Biochemist: The target is a DinB family protein from an Anaerolineae bacterium.

Target sequence: MTLDLIRDYYDYHFTVNRKIWDACITKLTNEQFLEAVDYGVGSIRDHVVHMMSVDNAWFGDLIGEKFVAHMDPEHYPSRGKIRETWDDVEQKIRGILASLDESLLAKPFPDSDEKFSHGQMLLHVVNHGTDHRAQLLRMLNEHGVETFPQDYIIFTLGRM

Starting minibinder: MKPYEKYIRFLAVNQDGEYAEAIYSVEVTEKRAKRAAKHFAQVPELNVSAEYSDGRVRVVVKAEGKTDDEIRELGKQVAAYIVAKDVKLYQ

Co-folded model of the target and the binder:
Amino acid sequence: MTLDLIRDYYDYHFTVNRKIWDACITKLTNEQFLEAVDYGVGSIRDHVVHMMSVDNAWFGDLIGEKFVAHMDPEHYPSRGKIRETWDDVEQKIRGILASLDESLLAKPFPDSDEKFSHGQMLLHVVNHGTDHRAQLLRMLNEHGVETFPQDYIIFTLGRM
Amino acid sequence: MKPYEKYIRFLAVNQDGEYAEAIYSVEVTEKRAKRAAKHFAQVPELNVSAEYSDGRVRVVVKAEGKTDDEIRELGKQVAAYIVAKDVKLYQ
Repeated sequence: MTLDLIRDYYDYHFTVNRKIWDACITKLTNEQFLEAVDYGVGSIRDHVVHMMSVDNAWFGDLIGEKFVAHMDPEHYPSRGKIRETWDDVEQKIRGILASLDESLLAKPFPDSDEKFSHGQMLLHVVNHGTDHRAQLLRMLNEHGVETFPQDYIIFTLGRM
Repeated sequence: MKPYEKYIRFLAVNQDGEYAEAIYSVEVTEKRAKRAAKHFAQVPELNVSAEYSDGRVRVVVKAEGKTDDEIRELGKQVAAYIVAKDVKLYQ
């Protein structure tokens, strides 16, 4: 596993997250976006805030931030604020990934009860995103929004 | 919000001279509690204390010049941070 492959995998992660937003989430009414649902982490708003918050928290831990504030969905009532915040999180993560050294991938991830490597943490972030994107795609389909397949191989082949 | 809020209980807000404080009770394992206490001891500028007892951590957050609402929100963010490691890993 190389840093170049990981950076490509994160380019997929950001691209597919943005595609769900641009092609699907923007089509919702505000009512549909905020609708309380007994599924996953809650409403579609709750899911997207959770996704950006968890991404930010993992990378805050990676760079040794002393405190990474949780993103409370109630502080994100509008898609405009969420989009802007998520763009900021993406930019932060791209900067961090650009600065990493290949030797870090095998090193134990710090400040964890469990033993896993930096490389495993980097894979987990995208895997966690895939899980929540699948939940989002289901919720969007239930609102009658046309969705798309999120397969990594579709991105790799330049078809996303 | 939803993944960690069931583990967090607000106890109190107090004003004590120049300082506001918020007190939360957070449900975590003893192992998580020990890590949280160690973390905040290494970052004393955050003015957070955490004490584990009987399945919960008593979290006290102090700050100068905060309103009741401001210190309560800061306390909630600290409490969420303690729980979020589990949420981040498993949800």

Structural biologist: Every structure and outcome here is computed, with a prediction rather than an assay deciding each verdict.

Biochemist: Are the binder mutations Glu73→Ser and Lys85→Tyr tolerated together?

Structural biologist: No, predicted affinity falls, so the starting design remains our template. Glu73 lies against target His75, near the like-charged Asp72, while Lys85 forms salt bridges with target Asp61 and Asp111. Losing those bridges may be the cost, but the candidate has no reliable pose to confirm it.

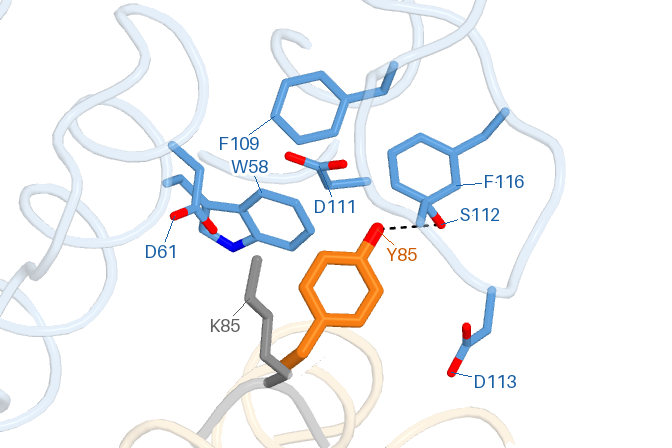
Lys85→Tyr near target Asp61 and Asp111, with the old side chain gray, the new one orange and target residues blue. Throughout, dashed lines are the polar contacts of just the one model drawn; the discussion ignores those that don't recur across predictions.

Biochemist: Should I prioritize Lys34→Glu with Ala80→Val?

Structural biologist: Yes, predicted binding rises, and this becomes the template. Position 34 makes no lasting target contact either way. In helix 3, both alanine and valine at 80 rest on target His70. The larger valine may fit the ring more snugly, though the mutations aren't separated.

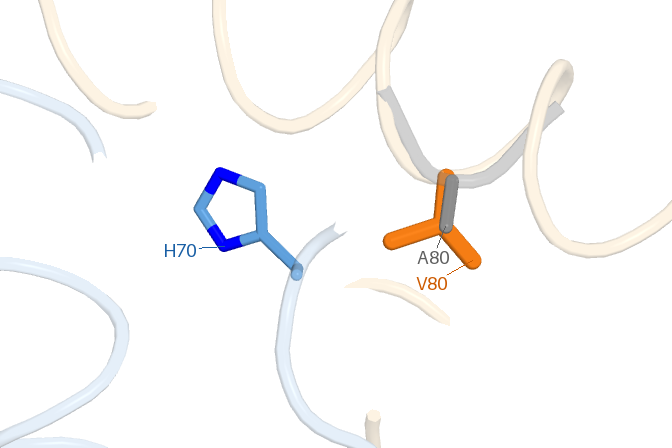
Ala80→Val beside target His70.

Biochemist: Consider Met1→Lys. Does it raise, lower or preserve binding?

Structural biologist: It lowers predicted binding, so Met1 stays. Methionine lies against target Asp72 and Pro73, whereas lysine only grazes target Val41. Binder Tyr90 gains contacts, but Ala84 leaves target His70. The proline probably suits a nonpolar neighbor better.

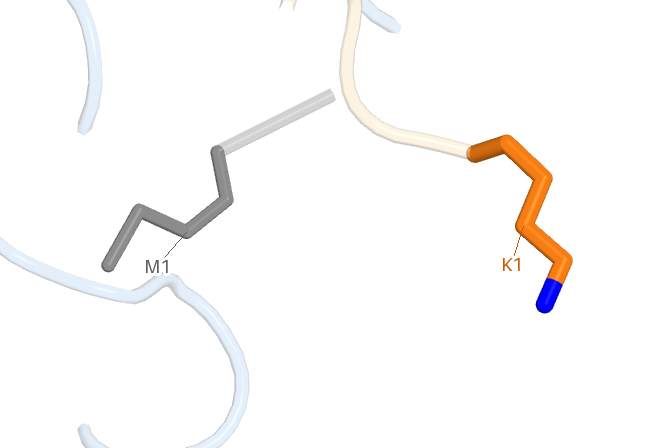
Met1→Lys, with the old binder overlaid on the new pose.

Biochemist: Is the candidate with Ala84→Val and Gln91→Glu tighter or looser than the template?

Structural biologist: Much looser in the prediction, and we drop it. Ala84 sits against target His70, and Gln91's backbone hydrogen-bonds to target His124. Valine might crowd that close contact, but without a trustworthy pose I can't blame either mutation.

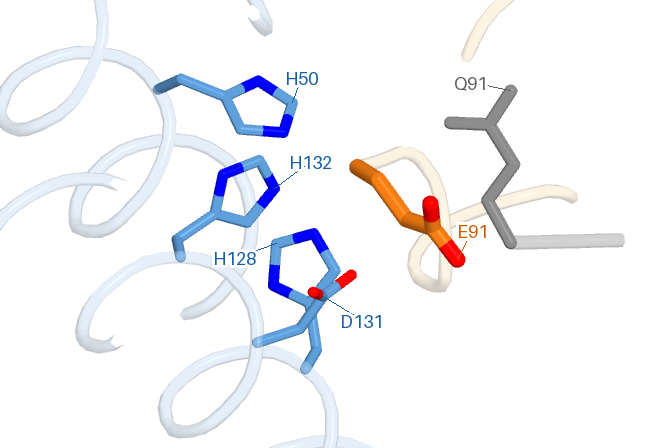
Gln91→Glu overlaid on the earlier pose, near target His50, His128 and His132.

Biochemist: Can the binder tolerate Lys2→Phe and Arg35→Leu?

Structural biologist: No, predicted affinity drops, and neither is kept. Lys2 only skims the target around Val41, and phenylalanine finds target Pro73. But Arg35, in helix 2, hydrogen-bonds to target Asp111's backbone and forms a salt bridge with Asp113. Leucine's side chain can do neither and just brushes Asp111, which plausibly outweighs the new packing.

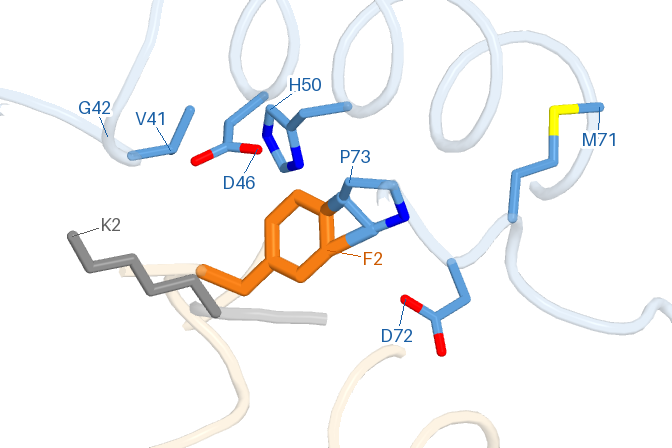
Lys2→Phe near target Val41 and Pro73.

Biochemist: Is Gln42→Leu with Val43→Ala worth prioritizing?

Structural biologist: No, predicted binding falls sharply, so we pass. Both original residues, where helix 2 runs into a loop, make only glancing contact with target Lys66. The candidate has no dependable pose, and such light contacts don't explain the loss.

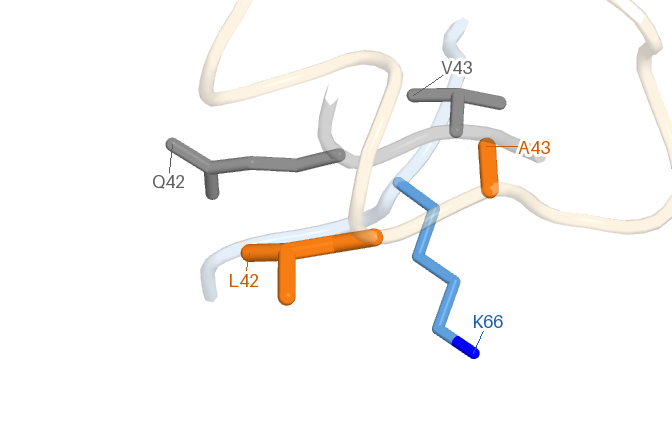
Gln42→Leu and Val43→Ala beside target Lys66.

Biochemist: What do Tyr81→Phe and Lys88→Phe do to binding?

Structural biologist: They lower it in the model, and the template stands. Either ring at 81 lies against target Phe67. Lys88 rests on target Trp58 and pairs with Asp61, while its replacement contacts target Val54 instead. Binder Ala84 also leaves target His70. I suspect the lost salt bridge.

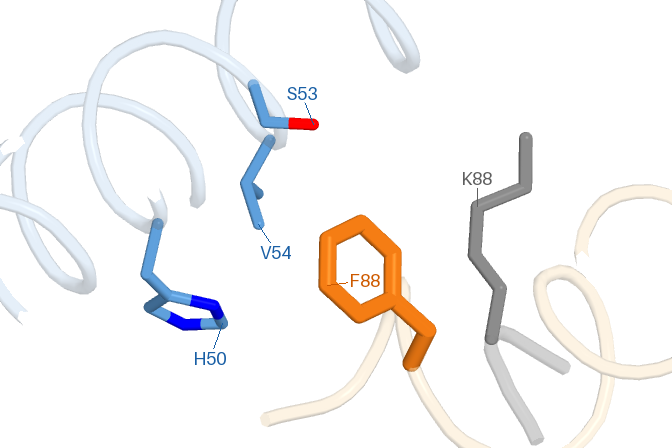
Lys88→Phe near target His50 and Val54, with the old binder overlaid on the new pose.

Biochemist: Tighter or looser with Tyr4→Ser and Leu46→Phe?

Structural biologist: Predicted to be far looser, so both are discarded. Tyr4, in helix 1, packs against target His70 and hydrogen-bonds to it, while little serine makes no stable contact. Phe46 still meets target Phe67, as leucine does, but the pose shifts and binder Ala84 loses His70. The missing tyrosine or the extra bulk could be responsible.

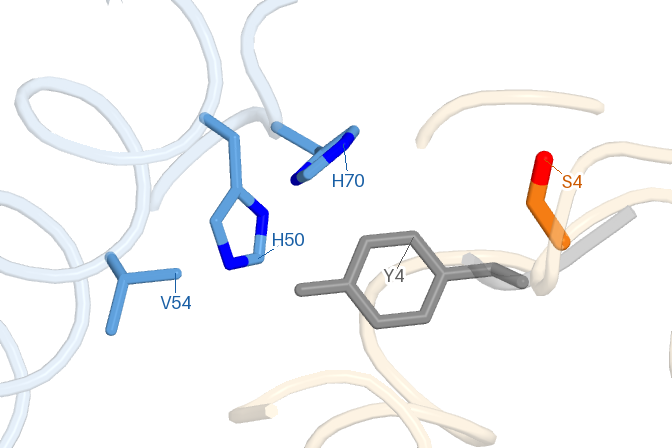
Tyr4→Ser near target His50, Val54 and His70.

Biochemist: Is Leu89→Gly tolerated?

Structural biologist: Yes, predicted affinity even improves, making this the template. Leucine, in the binder's tail, touches target Phe116, and glycine has no regular contact. Binder Lys76 also loses its salt bridge to target Asp72. The contacts don't explain the gain; perhaps a more flexible tail settles more easily.

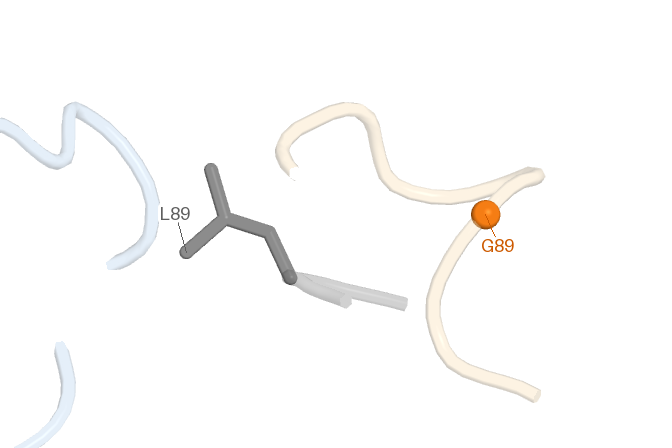
Leu89→Gly, with the old binder overlaid on the new pose.

Biochemist: Should I prioritize Val80→Glu with Tyr81→Phe?

Structural biologist: No, computed binding drops steeply, and we keep the template. The two positions still contact target His70 and Phe67, respectively. Binder Lys76 regains target Asp72, while Met1 loses it. A charge may be unwelcome where valine covers the histidine, though this pair alone can't establish that.

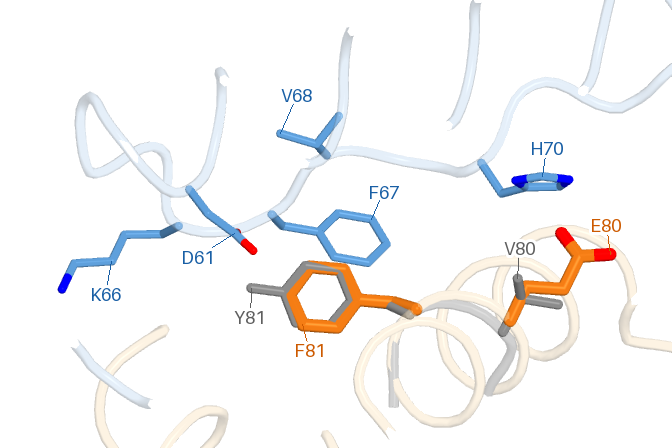
Val80→Glu and Tyr81→Phe near target His70 and Phe67.

Biochemist: Consider Pro3→Gln with Asp86→Tyr. Which way does binding go?

Structural biologist: Up, by the prediction, and both enter the template. Gln3 keeps proline's contact with target Val41. Asp86 has no steady partner, whereas Tyr86 hydrogen-bonds to target Asp111 and removes a negative charge near that acid. Binder Lys76 recovers target Asp72, and Tyr90 gains target Ala57 and Asp61, although Gln91 loses a backbone bond to target His128. Tyr86 is an appealing explanation, but the credit belongs to the pair.

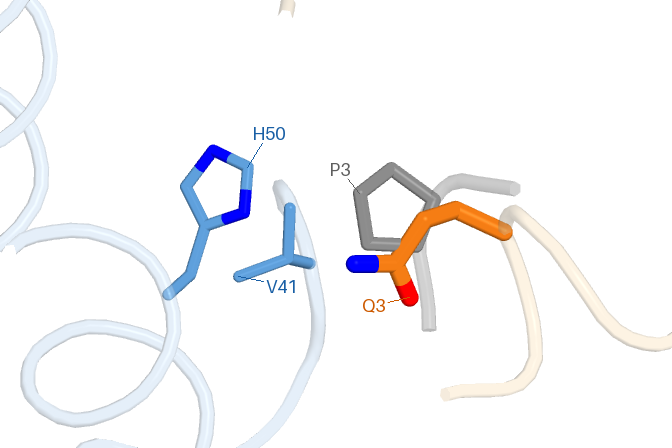
Pro3→Gln near target Val41 and His50.

Biochemist: Is the Val80→Lys candidate tighter or looser?

Structural biologist: Far looser, as modelled, so valine stays. Lysine keeps target His70 and adds a salt bridge to Asp72. However, binder Met1 and Lys76 both lose Asp72, and Gln77 loses target Ala69. The new bridge seems to displace existing contacts. Taken with the glutamate result, this suggests position 80 prefers a compact, uncharged side chain.

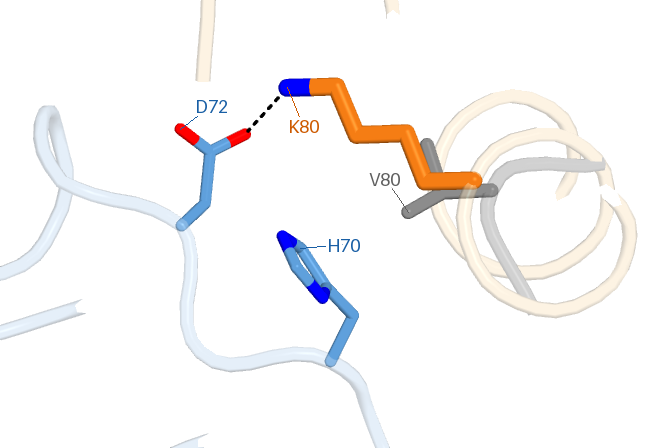
Val80→Lys beside target His70 and Asp72.

Biochemist: Are Gln3→Glu and Tyr4→Glu tolerated?

Structural biologist: No, affinity is predicted to fall, and we leave them out. Position 3 trades target Val41 for a faint touch on Gly40, and Glu4 hardly reaches target His70, losing tyrosine's packing and hydrogen bond. Binder Arg35 and Gln77 also lose target Asp113 and Ala69, respectively. Tyr4 again looks valuable, though neither replacement comes alone.

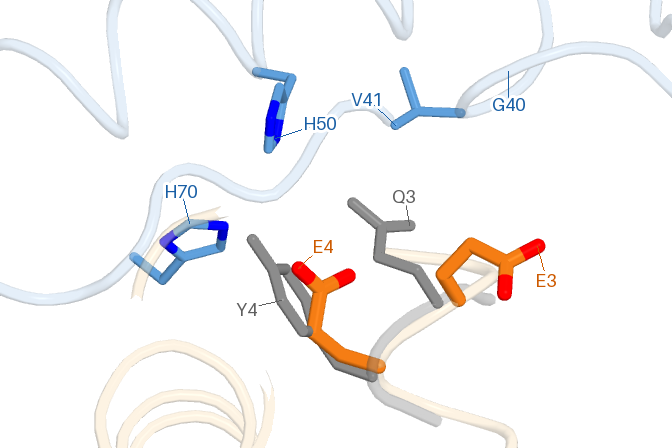
Gln3→Glu and Tyr4→Glu near target Val41 and His70.

Biochemist: Should I prioritize Tyr81→Phe by itself?

Structural biologist: There's no particular reason, as predicted binding is about the same, and tyrosine stays. Phenylalanine keeps target Phe67 but loses the hydrogen bond to target Lys66's backbone, while binder Gln42 gains one to Lys66. The hydroxyl appears dispensable, pointing to Lys88→Phe and Val80→Glu as the likelier causes of those earlier losses.

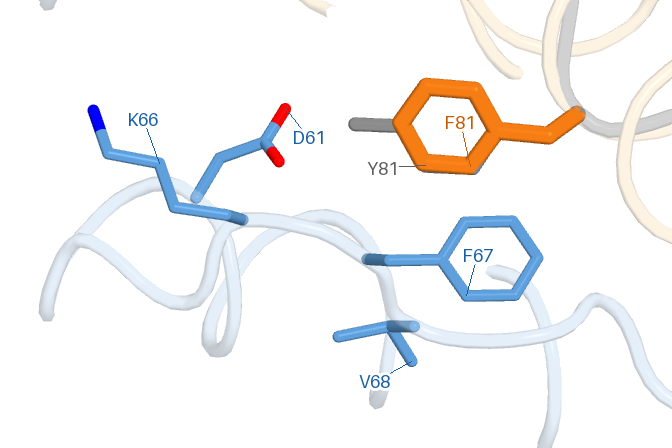
Tyr81→Phe beside target Lys66 and Phe67.

Biochemist: Does Gln91→Val raise, lower or preserve binding?

Structural biologist: It roughly preserves predicted binding and isn't adopted. Gln91's backbone hydrogen bond to target His50 gives way to light contact with His50 and His128, while binder Tyr90 gains a backbone bond to target Trp58. The tail seems able to swap one contact for another.

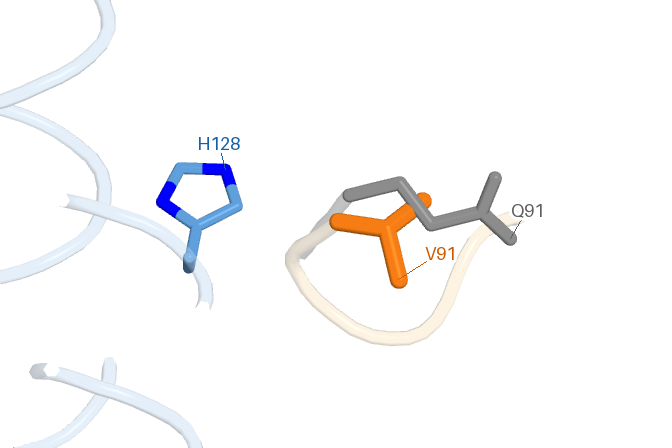
Gln91→Val near target His128.

Biochemist: Tighter or looser with Tyr19→Asn?

Structural biologist: Neither; predicted affinity is close to the template's, which we keep. Position 19, in strand 2, has no consistent target contact with either side chain, which probably explains the indifference.

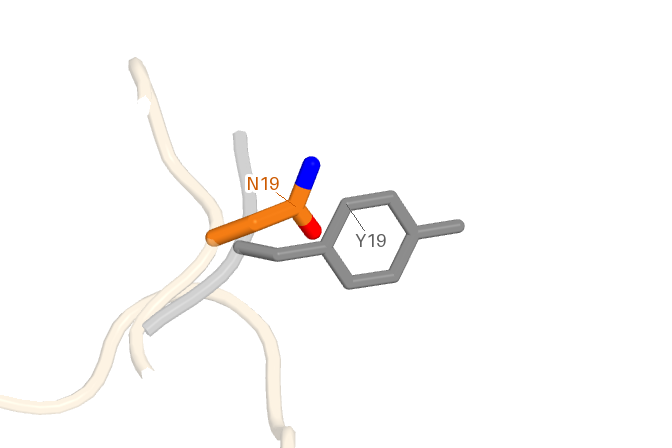
Tyr19→Asn, with no target residue close enough to draw.

Biochemist: Is Thr67→Ser with Gln91→Val tolerated?

Structural biologist: Yes, with predicted affinity essentially unchanged, so the template stays. Binder loop position 67 engages the target with neither residue. This time Val91 retains the backbone hydrogen bond to target His50, an interaction that doesn't require glutamine's side chain.

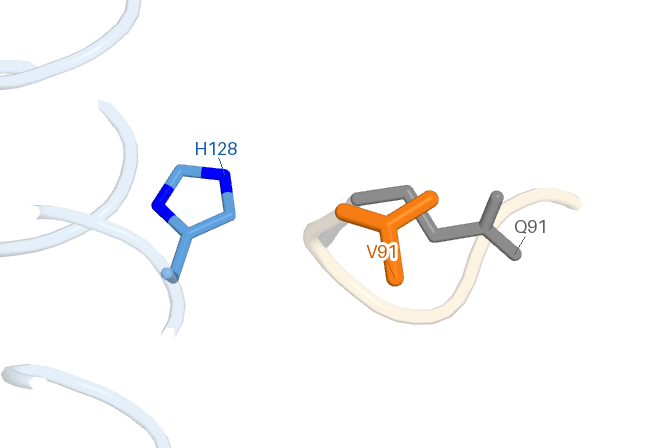
Gln91→Val from the paired candidate, near target His128.

Biochemist: Should I prioritize Arg35→Lys with Lys85→Leu?

Structural biologist: No, predicted binding falls heavily, and both are rejected. Arg35 bridges target Asp111 and Asp113 and bonds to Asp111's backbone, while Lys85 bridges target Asp61 and Asp111. Lysine lacks arginine's broad hydrogen-bonding group, and leucine has no charge. Weakening both acidic contacts is a plausible cause, though no credible pose emerges.

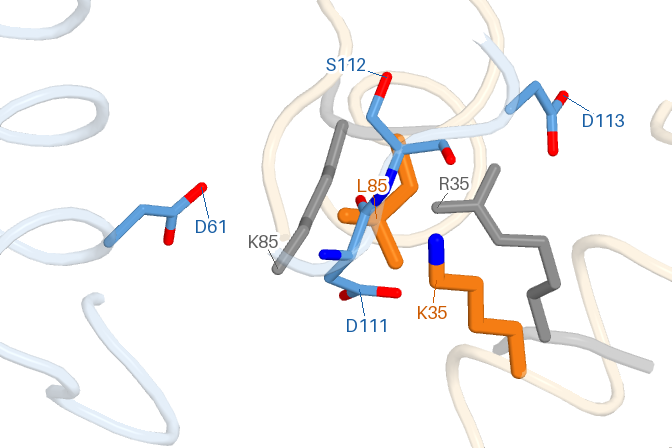
Arg35→Lys and Lys85→Leu overlaid on the earlier pose, near target Asp61, Asp111 and Asp113.

Biochemist: Which design comes out best?

Structural biologist: The template carrying Pro3→Gln, Lys34→Glu, Ala80→Val, Asp86→Tyr and Leu89→Gly. It is predicted to bind far better than the start, with a confidently modelled interface.

Final sequence: MKQYEKYIRFLAVNQDGEYAEAIYSVEVTEKRAERAAKHFAQVPELNVSAEYSDGRVRVVVKAEGKTDDEIRELGKQVAVYIVAKYVKGYQ

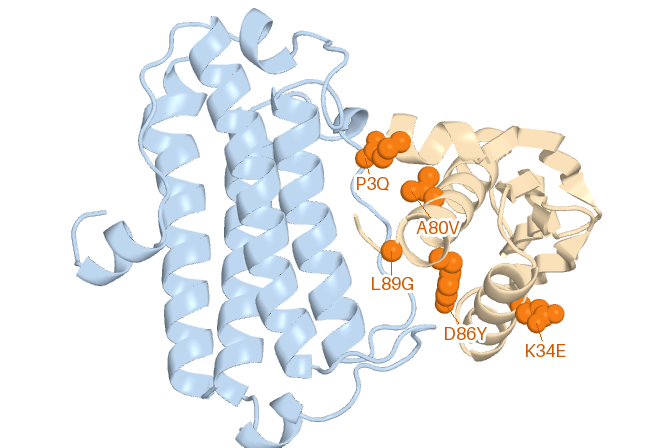
The final complex, with the target pale blue, the binder pale orange and side chains that differ from the start as orange spheres.

Biochemist: What does this target want from a binder?

Structural biologist: The predictions favor close packing on the target loop containing Phe67 and His70. Binder Phe40, Leu46, Val78 and an aromatic ring at 81 surround Phe67. Tyr4 and compact, nonpolar Val80 and Ala84 meet His70, while Met1 covers target Pro73.

They also favor positive charges and hydrogen-bond donors facing the target's acids: binder Arg35, Lys85 and Tyr86 at Asp111, Arg32 and Arg35 at Asp113, and Lys85 and Tyr90 at Asp61. Glycine suits position 89, while 19, 67 and 91 accept some substitution.

They disfavor lysine at 1 and charge at 80. Replacing Tyr4, Arg35, Lys85 or Lys88 also looks risky, though that evidence comes only from paired mutations.